Side-chain changes in a nanobody against a PepSY domain-containing protein

The starting design is a nanobody that meets its target, a PepSY domain-containing protein from Paracoccaceae, through its binding loops, chiefly CDR2 and CDR3. All structures and binding outcomes here are computed by structure prediction, not measured.

Target: MTRLLTSLTTFLTIITASAVHAEPNCGPRAAVIAHLADNFGESRQSIGMGQEGRVVEVFASPETGTWTITVTLPNGTTCLVAAGSAFELLAEAPTPGGTES

Starting design: QVQLQESGGGLVQAGGSLRLSCAASGGDFSRLSLAWFRQAPGKAREFAAGIGWFIDSTDYEDSVKGRFTISRDNAKNTMYLQMNSLKPEDTAVYYCAAIRRIGFGVTYDESEFDYWGKGTQVTVSS

A model of the two together, with the target as the first chain:
């Protein structure tokens, strides 16, 4: 006569909460644009489309020479890539194919 | 080298207020992301409040949100922490700290911080 022993194994699932800290170098695009204009006098100088729907923008101030490069993600979040000083807008012709020095 | 020095710590009764200051020298303060960390007796040092340079965004640890206010004054090279409605649990050494790194992936994680003050004691009596 077969005795069925049902072993009830209770699996305790531990749900761990991940701590998510804000990124100091990212924010909504409208807020970033306003901050660059109001605090650094920087305005958009150029725009390009990157991979995966990312938009790369360069901001600069002719008065201070400061500049900022941003990437905007498809969800509208804009992050700092680089920043500096001594910005110059150039109008150089492309270098002909060949050796550069 | 950026040097950071905290001030404004002390003894205060529960429900009271304190304002901490962090004076910076030796660098471009306006391009530093800044934070306050705190270390209670027998505990690890923990993030309390942060303020970014890029968009002046602020972030707070949940237990201080609504009671603490971080701010900065770039003209004076100084960051502040206004602490209101203080509780005995807020007793700790408070450190100011700064991040030099820019670009993608910068967070307020403790490992991101390059410059640290020596700390100021805040004691909240019941």
């Amino acid at each position: 006569m077969t005795r069925l022993l049902t072993s009830l194994t209770t699996f305790l699932t531990i749900i761990t909460a991940s701590a998510v800290h804000a990124e100091p170098n990212c924010g909504p695009r409208a807020a970033v644009i306003a901050h660059l204009a109001d605090n650094f006098g920087e305005s958009r100088q150029s725009i390009g489309m990157g991979q995966e729907g990312r938009v790369v923008e360069v901001f600069a101030s002719p008065e201070t020479g400061t500049w900022t490069i941003t990437v905007t993600l498809p969800n509208g979040t804009t992050c700092l890539v680089a920043a500096g000083s001594a910005f110059e807008l150039l109008a150089e012709a492309p270098t002909p194919g060949g050796t550069e020095s | 080298q950026v040097q950071l020095q905290e001030s404004g710590g002390g003894l205060v009764q529960a429900g009271g207020s304190l304002r901490l200051s962090c004076a910076a020298s030796g660098g471009d303060f306006s391009r530093l992301s800044l934070a306050w960390f705190r270390q209670a007796p027998g505990k690890a040092r923990e993030f309390a409040a942060g303020i970014g340079w890029f968009i002046d965004s602020t972030d707070y640890e949940d237990s201080v949100k609504g009671r603490f206010t971080i701010s900065r004054d770039n003209a004076k090279n100084t960051m502040y922490l206004q602490m209101n409605s203080l509780k005995p649990e807020d007793t700790a050494v408070y450190y100011c700290a700064a991040i030099r790194r820019i670009g993608f992936g910068v967070t307020y994680d403790e490992s991101e911080f390059d410059y640290w003050g020596k700390g100021t004691q805040v004691t909240v009596s019941s």

Numbering runs sequentially along each chain and follows no antibody scheme. In the binder's CDR2, Trp53, Phe54 and Ile55 lie along a target helix bearing Val32, His35 and Phe40, and both aromatics also reach Leu80 on a target strand. From CDR3, Ile102 and Phe104 rest on the target's strands. Binder residues Ser33, Val106 and Tyr108 gather around Pro24 in a target loop, while binder Asp59 hydrogen-bonds to that loop's backbone at Ala22. Each mutant is compared with the working design, the best so far, which is initially this one.

Mutant 1. The changes are Ser33→Ala, Ile55→Glu and Thr107→Asn. Ser33 rests on target Pro24, Ile55 on target Val32 and His35, and Thr107 grazes the target loop. In this mutant, predicted recognition of the target is about intact, and the working design stands. Ala33 still meets Pro24 and Asn107 brushes it, but Glu55 finds no lasting partner. The isoleucine's packing therefore seems dispensable, although the other changes could mask a cost.

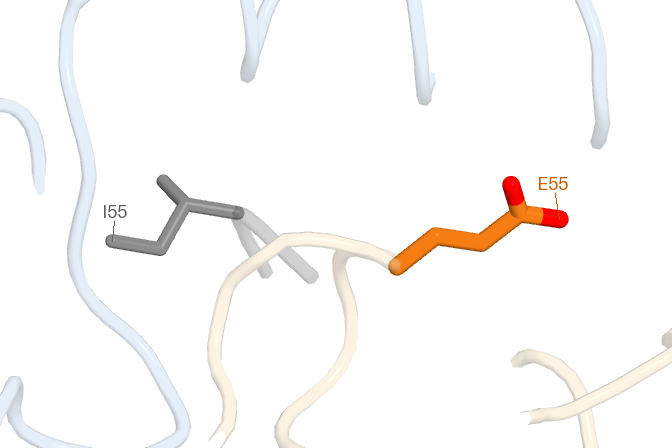
Ile55→Glu, with the old side chain in gray and the new in orange; target residues, blue in these close-ups, are too distant to be drawn here. The close-ups each come from a single predicted structure, whose polar contacts are dashed; the text counts only contacts that most of the models share.

Mutant 2. Asp56→Lys in CDR2 accompanies Thr107→Tyr and Tyr108→Phe in CDR3. Asp56 skims target His35, Thr107 skims target Ala22 and Pro24, and Tyr108 lies against that proline. The binder bearing these changes is predicted to underperform the working design. It cannot be placed reliably, so we cannot separate the effects of charge reversal, added bulk and a lost hydroxyl.

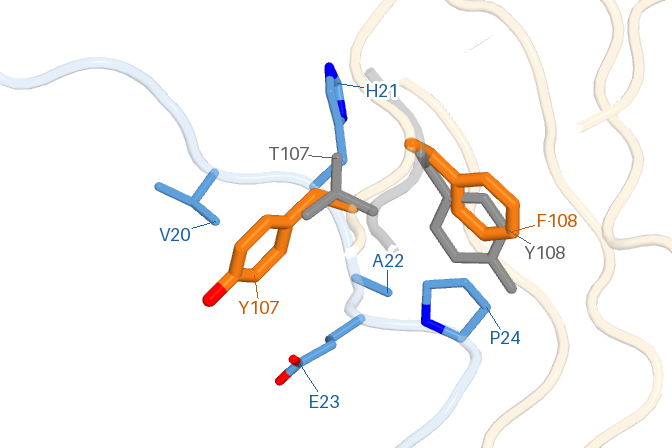
Tyr108→Phe and Thr107→Tyr beside target residues Val20 to Pro24.

Mutant 3. This combines Arg31→Tyr, Asp59→Glu and Ile99→Met. Arg31 in CDR1 lightly touches target Phe40 and the nearby strands, Asp59 bonds to the backbone of target Ala22, and Ile99 grazes target Pro24. The combination is a predicted loss for binding, and its placement is uncertain. The longer glutamate might misalign the hydrogen bond, but either other change could be responsible.

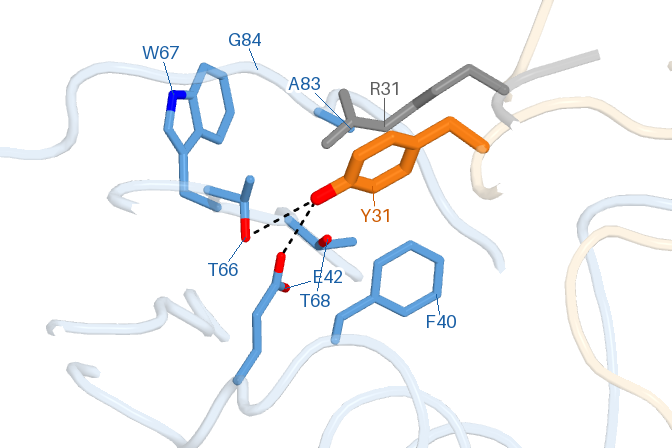
Arg31→Tyr with target Phe40, Glu42, Thr66, Ala83 and neighbors.

Mutant 4. Tyr108→Arg replaces a CDR3 ring that lies on target Pro24. The predicted result is a loss of affinity, with no dependable model of the complex. Aromatic faces stack well on proline, and a flexible, charged arginine is probably a poor substitute in this pose.

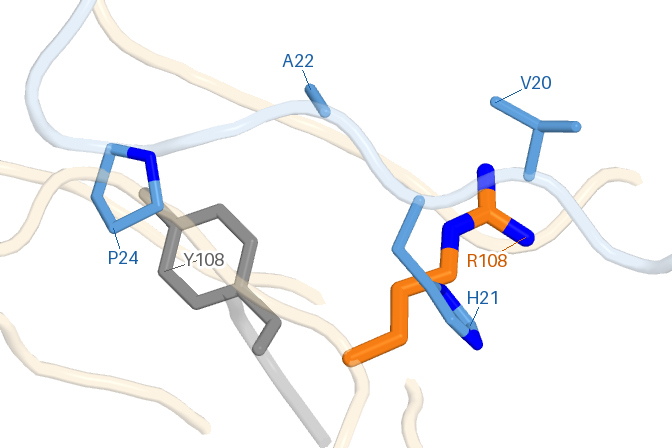
Tyr108→Arg, laid onto the earlier design's pose, with target Val20, His21, Ala22 and Pro24.

Mutant 5. Asp56→Tyr alters a CDR2 residue that only just reaches target His35. Next to the working design, this mutant is expected to bind about equally well, and it is not adopted. Tyr56 packs against His35, binder Trp53 reaches target Ala83, and binder Phe104 makes a backbone hydrogen bond with target Leu80. Added contacts need not bring a predicted gain.

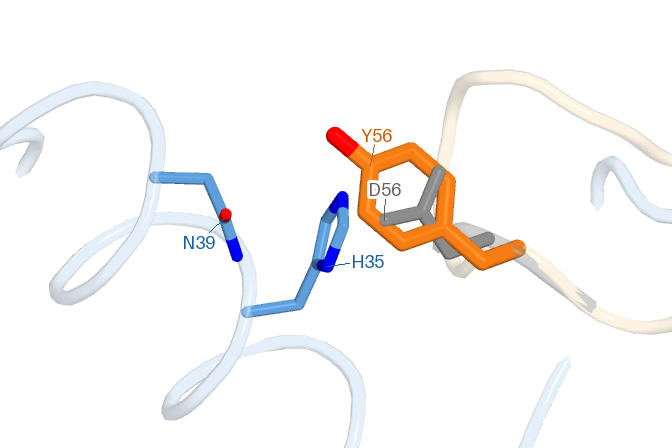
Asp56→Tyr with target His35 and Asn39.

Mutant 6. Ile55→Arg replaces the CDR2 side chain resting on target Val32 and His35. The result is modelled as about as tight a binder as the working design, which stays. Arg55 holds no steady contact, while the binder's Trp53 and Phe54 now pack on His35, and Phe54 leaves target Asn25 and Leu80. As with glutamate, the charged side chain seems to stay clear of the target while its neighbors adjust.

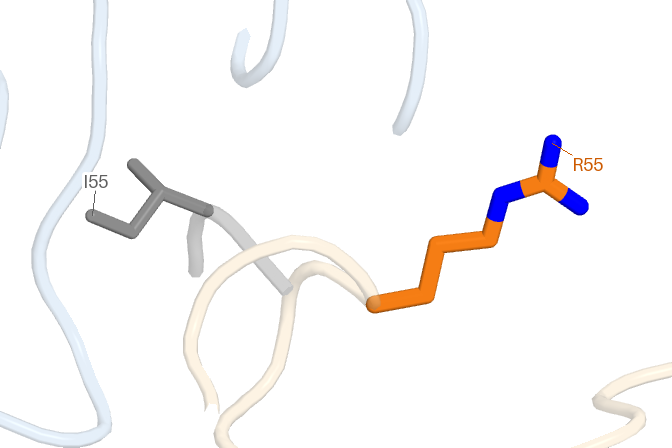
Ile55→Arg, with the old binder laid onto the new pose and no target residue near enough to draw.

Mutant 7. Trp53→Gln is paired with Tyr108→Leu. Trp53 packs on target Phe40 and Leu80 and makes a backbone hydrogen bond to target His35; Tyr108 covers target Pro24. Predicted recognition of the target is far poorer, and no trustworthy pose emerges. Glutamine probably cannot replace the indole's broad nonpolar surface, though the loss of the tyrosine ring may contribute.

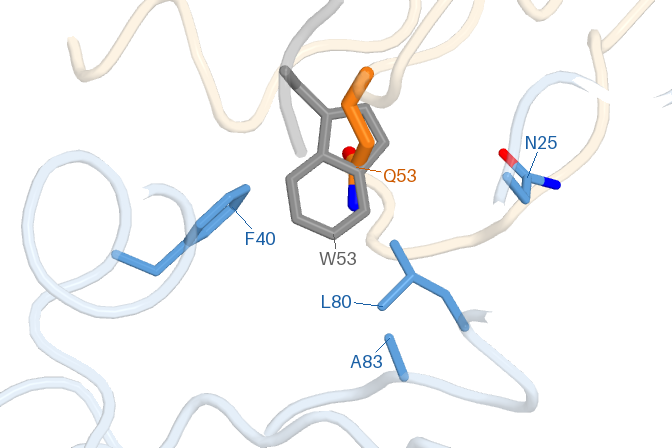
Trp53→Gln with target Asn25, Phe40, Leu80 and Ala83.

Mutant 8. Each loop receives a change: Ser33→Lys, Phe54→Leu and Ile102→Gly. Ser33 meets target Pro24, Phe54 sits among target residues including Asn25, Val32 and Leu80, and Ile102 covers target Leu80, Ala82 and Ala83. This binder is predicted to fall far short of the working design, and its position is unresolved. Lost hydrophobic surface and crowding by lysine are both plausible causes.

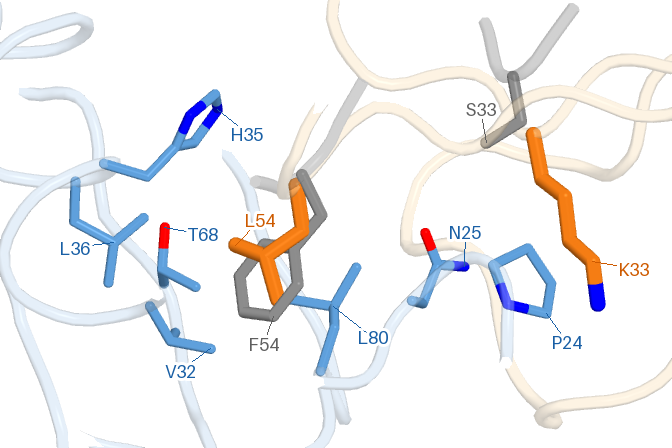
Phe54→Leu and Ser33→Lys with target Pro24, Asn25, Val32, His35, Leu80 and neighbors.

Mutant 9. The changes are Arg31→Gln, Ile55→Leu and Ile102→Gln. Arg31 brushes target Phe40, Ile55 lies on the target helix, and Ile102 on the strand around target Ala82. Together they are a predicted gain for binding, and all three enter the working design. The pose shifts: Gln31 packs on Phe40, Leu55 contacts target Cys26, Ala31 and Val32, and Gln102 merely grazes target Leu80. Binder Ser33 gains a hydrogen bond to target Glu23, while binder Phe104 leaves the strands. A better seat on the helix may outweigh lost strand packing, but no single change can take the credit.

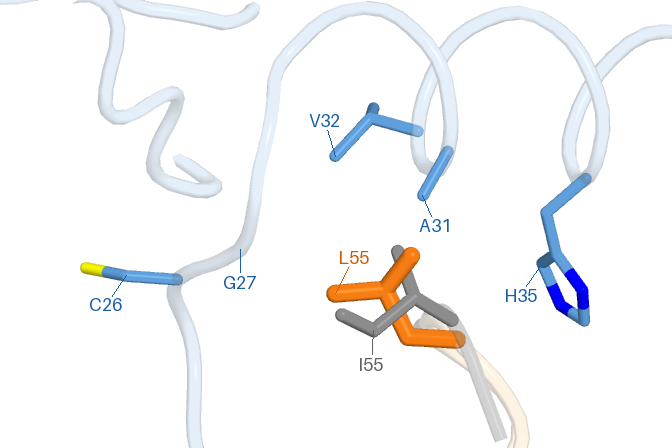
Ile55→Leu with target Cys26, Gly27, Ala31, Val32 and His35.

Mutant 10. Asp56→Tyr is now combined with Ile99→Val. In the current pose Asp56 packs on target His35, while Ile99 has no regular partner. Predicted affinity rises, and both changes are carried forward. Tyr56 spans target His35 and Asn39, binder Arg101 gains a hydrogen bond to target Thr68, and Val99 remains out of contact. The same tyrosine is neutral in mutant 5, so the shifted pose may suit it better, or valine may help indirectly.

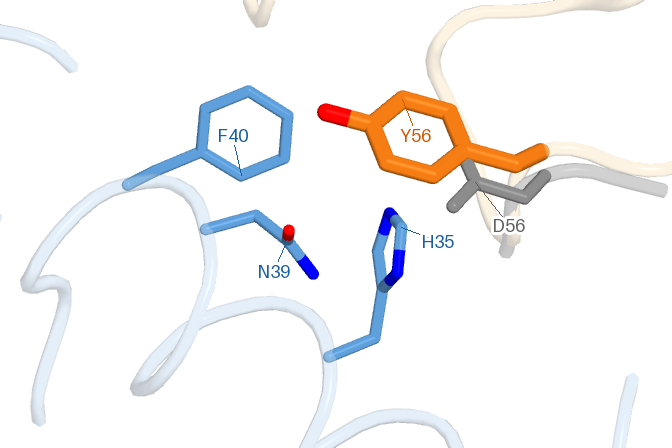
Asp56→Tyr with target His35, Asn39 and Phe40.

Mutant 11. Trp53→Leu comes with Gly103→Ala. Trp53 covers target Phe40, Leu80 and Ala83, and Gly103 in CDR3 forms a backbone-to-backbone hydrogen bond with that same alanine. Next to the working design, this mutant is expected to bind far worse, and it has no reliable placement. Leucine may be too small for the patch, or the added methyl at 103 may disturb a backbone arrangement that glycine allows.

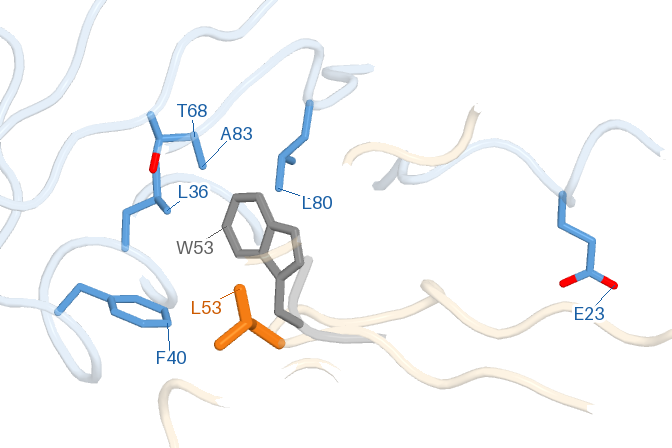
Trp53→Leu with target Glu23, Leu36, Phe40, Thr68, Leu80 and Ala83.

Mutant 12. Gln31→Asp alters the CDR1 residue lying against target Phe40. The resulting binder is predicted to hold about as tightly as the working design, so glutamine stays. The shorter aspartate only skims Phe40, and binder Leu55 picks up a contact with target Ala31. Close packing from binder position 31 appears to matter little.

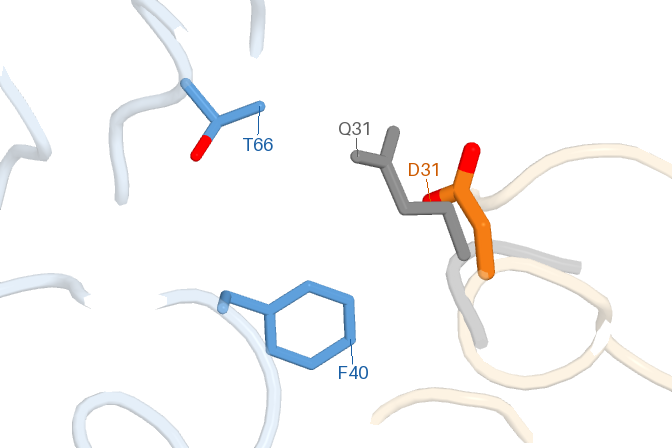
Gln31→Asp with target Phe40 and Thr66.

Mutant 13. Arg101→Ile changes a CDR3 residue that forms a salt bridge with target Glu42 and hydrogen-bonds to target Thr68 and the backbone of target Trp67. Predicted recognition is far poorer, with no convincing pose. Isoleucine has neither the charge nor the side-chain hydrogen-bond donors of arginine, so losing this polar network is the likely cause.

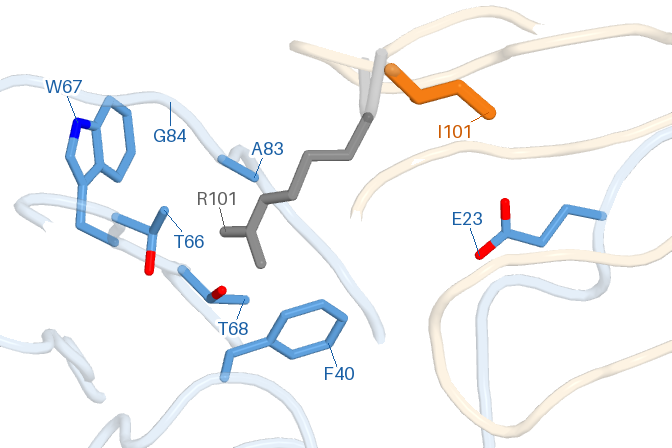
Arg101→Ile, laid onto the earlier design's pose, with target Phe40, Thr66, Trp67, Thr68 and neighbors.

Mutant 14. Tyr56→Ser replaces the ring lying across target His35 and Asn39. The binder bearing serine is predicted to underperform the working design by a wide margin. Ser56 scarcely reaches His35 and no longer packs on Asn39. The ring's coverage of the helix apparently matters in this pose, although swapping aspartate for tyrosine makes little difference in the starting design.

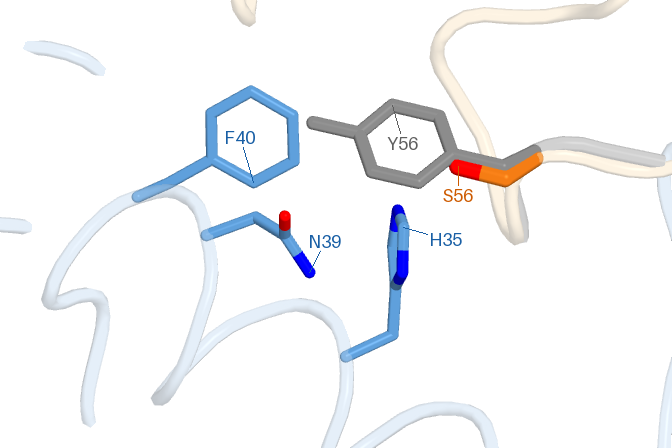
Tyr56→Ser with target His35, Asn39 and Phe40.

Mutant 15. Ser57→Lys changes a CDR2 residue that now rests on target Pro24. It is a predicted gain for binding and joins the working design. Lys57 hydrogen-bonds to the backbone of target Cys26, plausibly because its long chain can bring an amine to a carbonyl beyond serine's reach. The gain comes even though binder Asp59 loses its bonds to target His21 and Ala22 and ends up near the like-charged target Glu23.

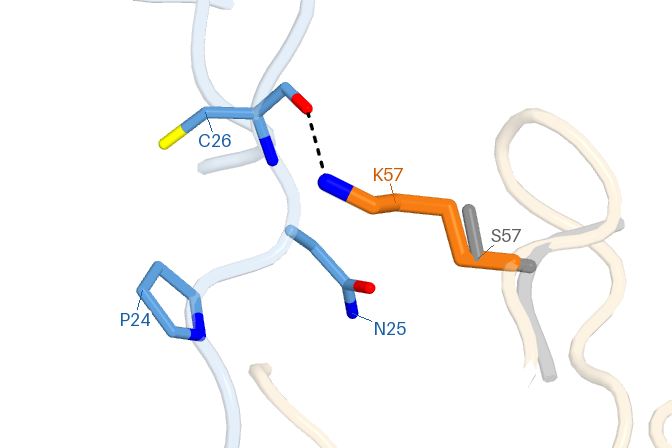
Ser57→Lys with target Pro24, Asn25 and Cys26.

Mutant 16. The changes are Ser30→Gly, Trp53→Phe and Tyr108→Gln. Ser30 grazes target Asn39 and Phe40, Trp53 covers target Phe40, Leu80 and Ala83, and Tyr108 no longer holds a steady contact. Predicted affinity falls sharply. Yet Phe53 keeps the tryptophan's partners, Gly30 still brushes Phe40, and Gln108 stays clear of the target. The contacts do not explain this result.

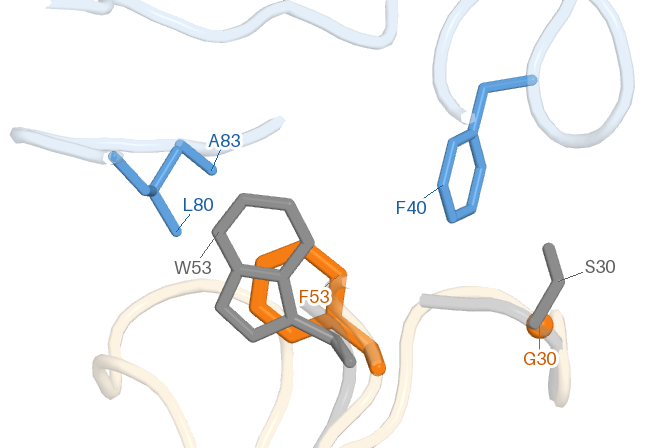
Trp53→Phe and Ser30→Gly, with the old binder laid onto the new pose, beside target Phe40, Leu80 and Ala83.

Mutant 17. Phe54→Tyr and Leu55→Tyr in CDR2 accompany Gly105→Asn in CDR3. Phe54 packs on target Asn25, Val32 and Leu80, Leu55 on target Val32 and His35, and Gly105 just reaches Asn25. Next to the working design, this mutant is expected to bind far worse, and its pose is undetermined. A hydroxyl in the largely nonpolar site of Phe54 could be costly, as could crowding from the other changes.

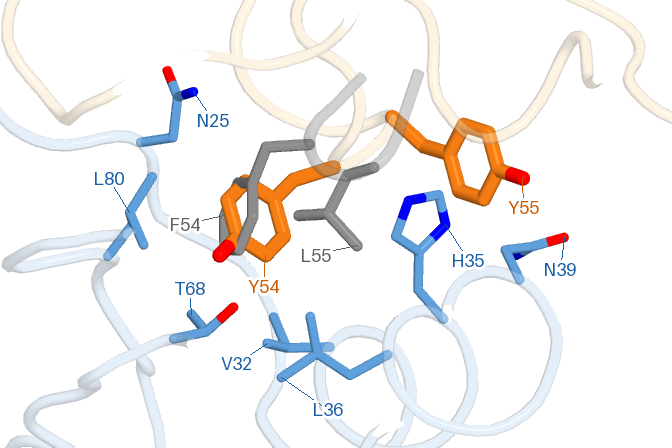
Phe54→Tyr and Leu55→Tyr with target Asn25, Val32, His35, Leu36, Asn39, Thr68 and Leu80.

The best design overall is mutant 15, which carries Arg31→Gln, Ile55→Leu, Asp56→Tyr, Ser57→Lys, Ile99→Val and Ile102→Gln. It is predicted to bind far better than the starting design, though its modelled interface is only moderately confident.

Final design: QVQLQESGGGLVQAGGSLRLSCAASGGDFSQLSLAWFRQAPGKAREFAAGIGWFLYKTDYEDSVKGRFTISRDNAKNTMYLQMNSLKPEDTAVYYCAAVRRQGFGVTYDESEFDYWGKGTQVTVSS

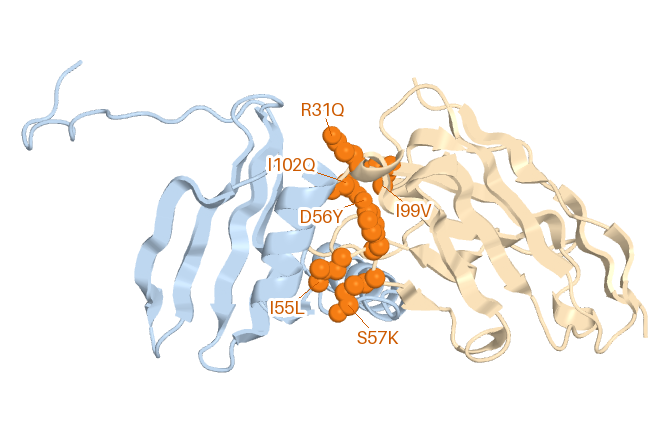
The whole final complex, with the target in pale blue, the binder in pale orange and side chains that differ from the start as orange spheres.

What does this target want from a binder? The predictions favor a hydrophobic, largely aromatic CDR2 laid across the target's helix and adjoining strand. Binder Trp53 covers target Phe40, Leu80 and Ala83, and binder Phe54 covers target Val32 and Leu80. Every mutant replacing either fares far worse, though always with other changes present. Single changes give firmer support to three binder residues: Tyr56, whose ring lies on target His35 and Asn39; Arg101, whose charged group engages target Glu42, Trp67 and Thr68; and Lys57, which reaches the backbone of target Cys26.

Binder positions 31 and 55 look more forgiving, with glutamine and leucine in the best design. The predictions argue against serine at binder position 56 and a nonpolar replacement for Arg101. They also suggest caution in adding a side chain at binder Gly103, whose backbone pairs with target Ala83, or in replacing binder Tyr108, since no mutant lacking it matches the working design.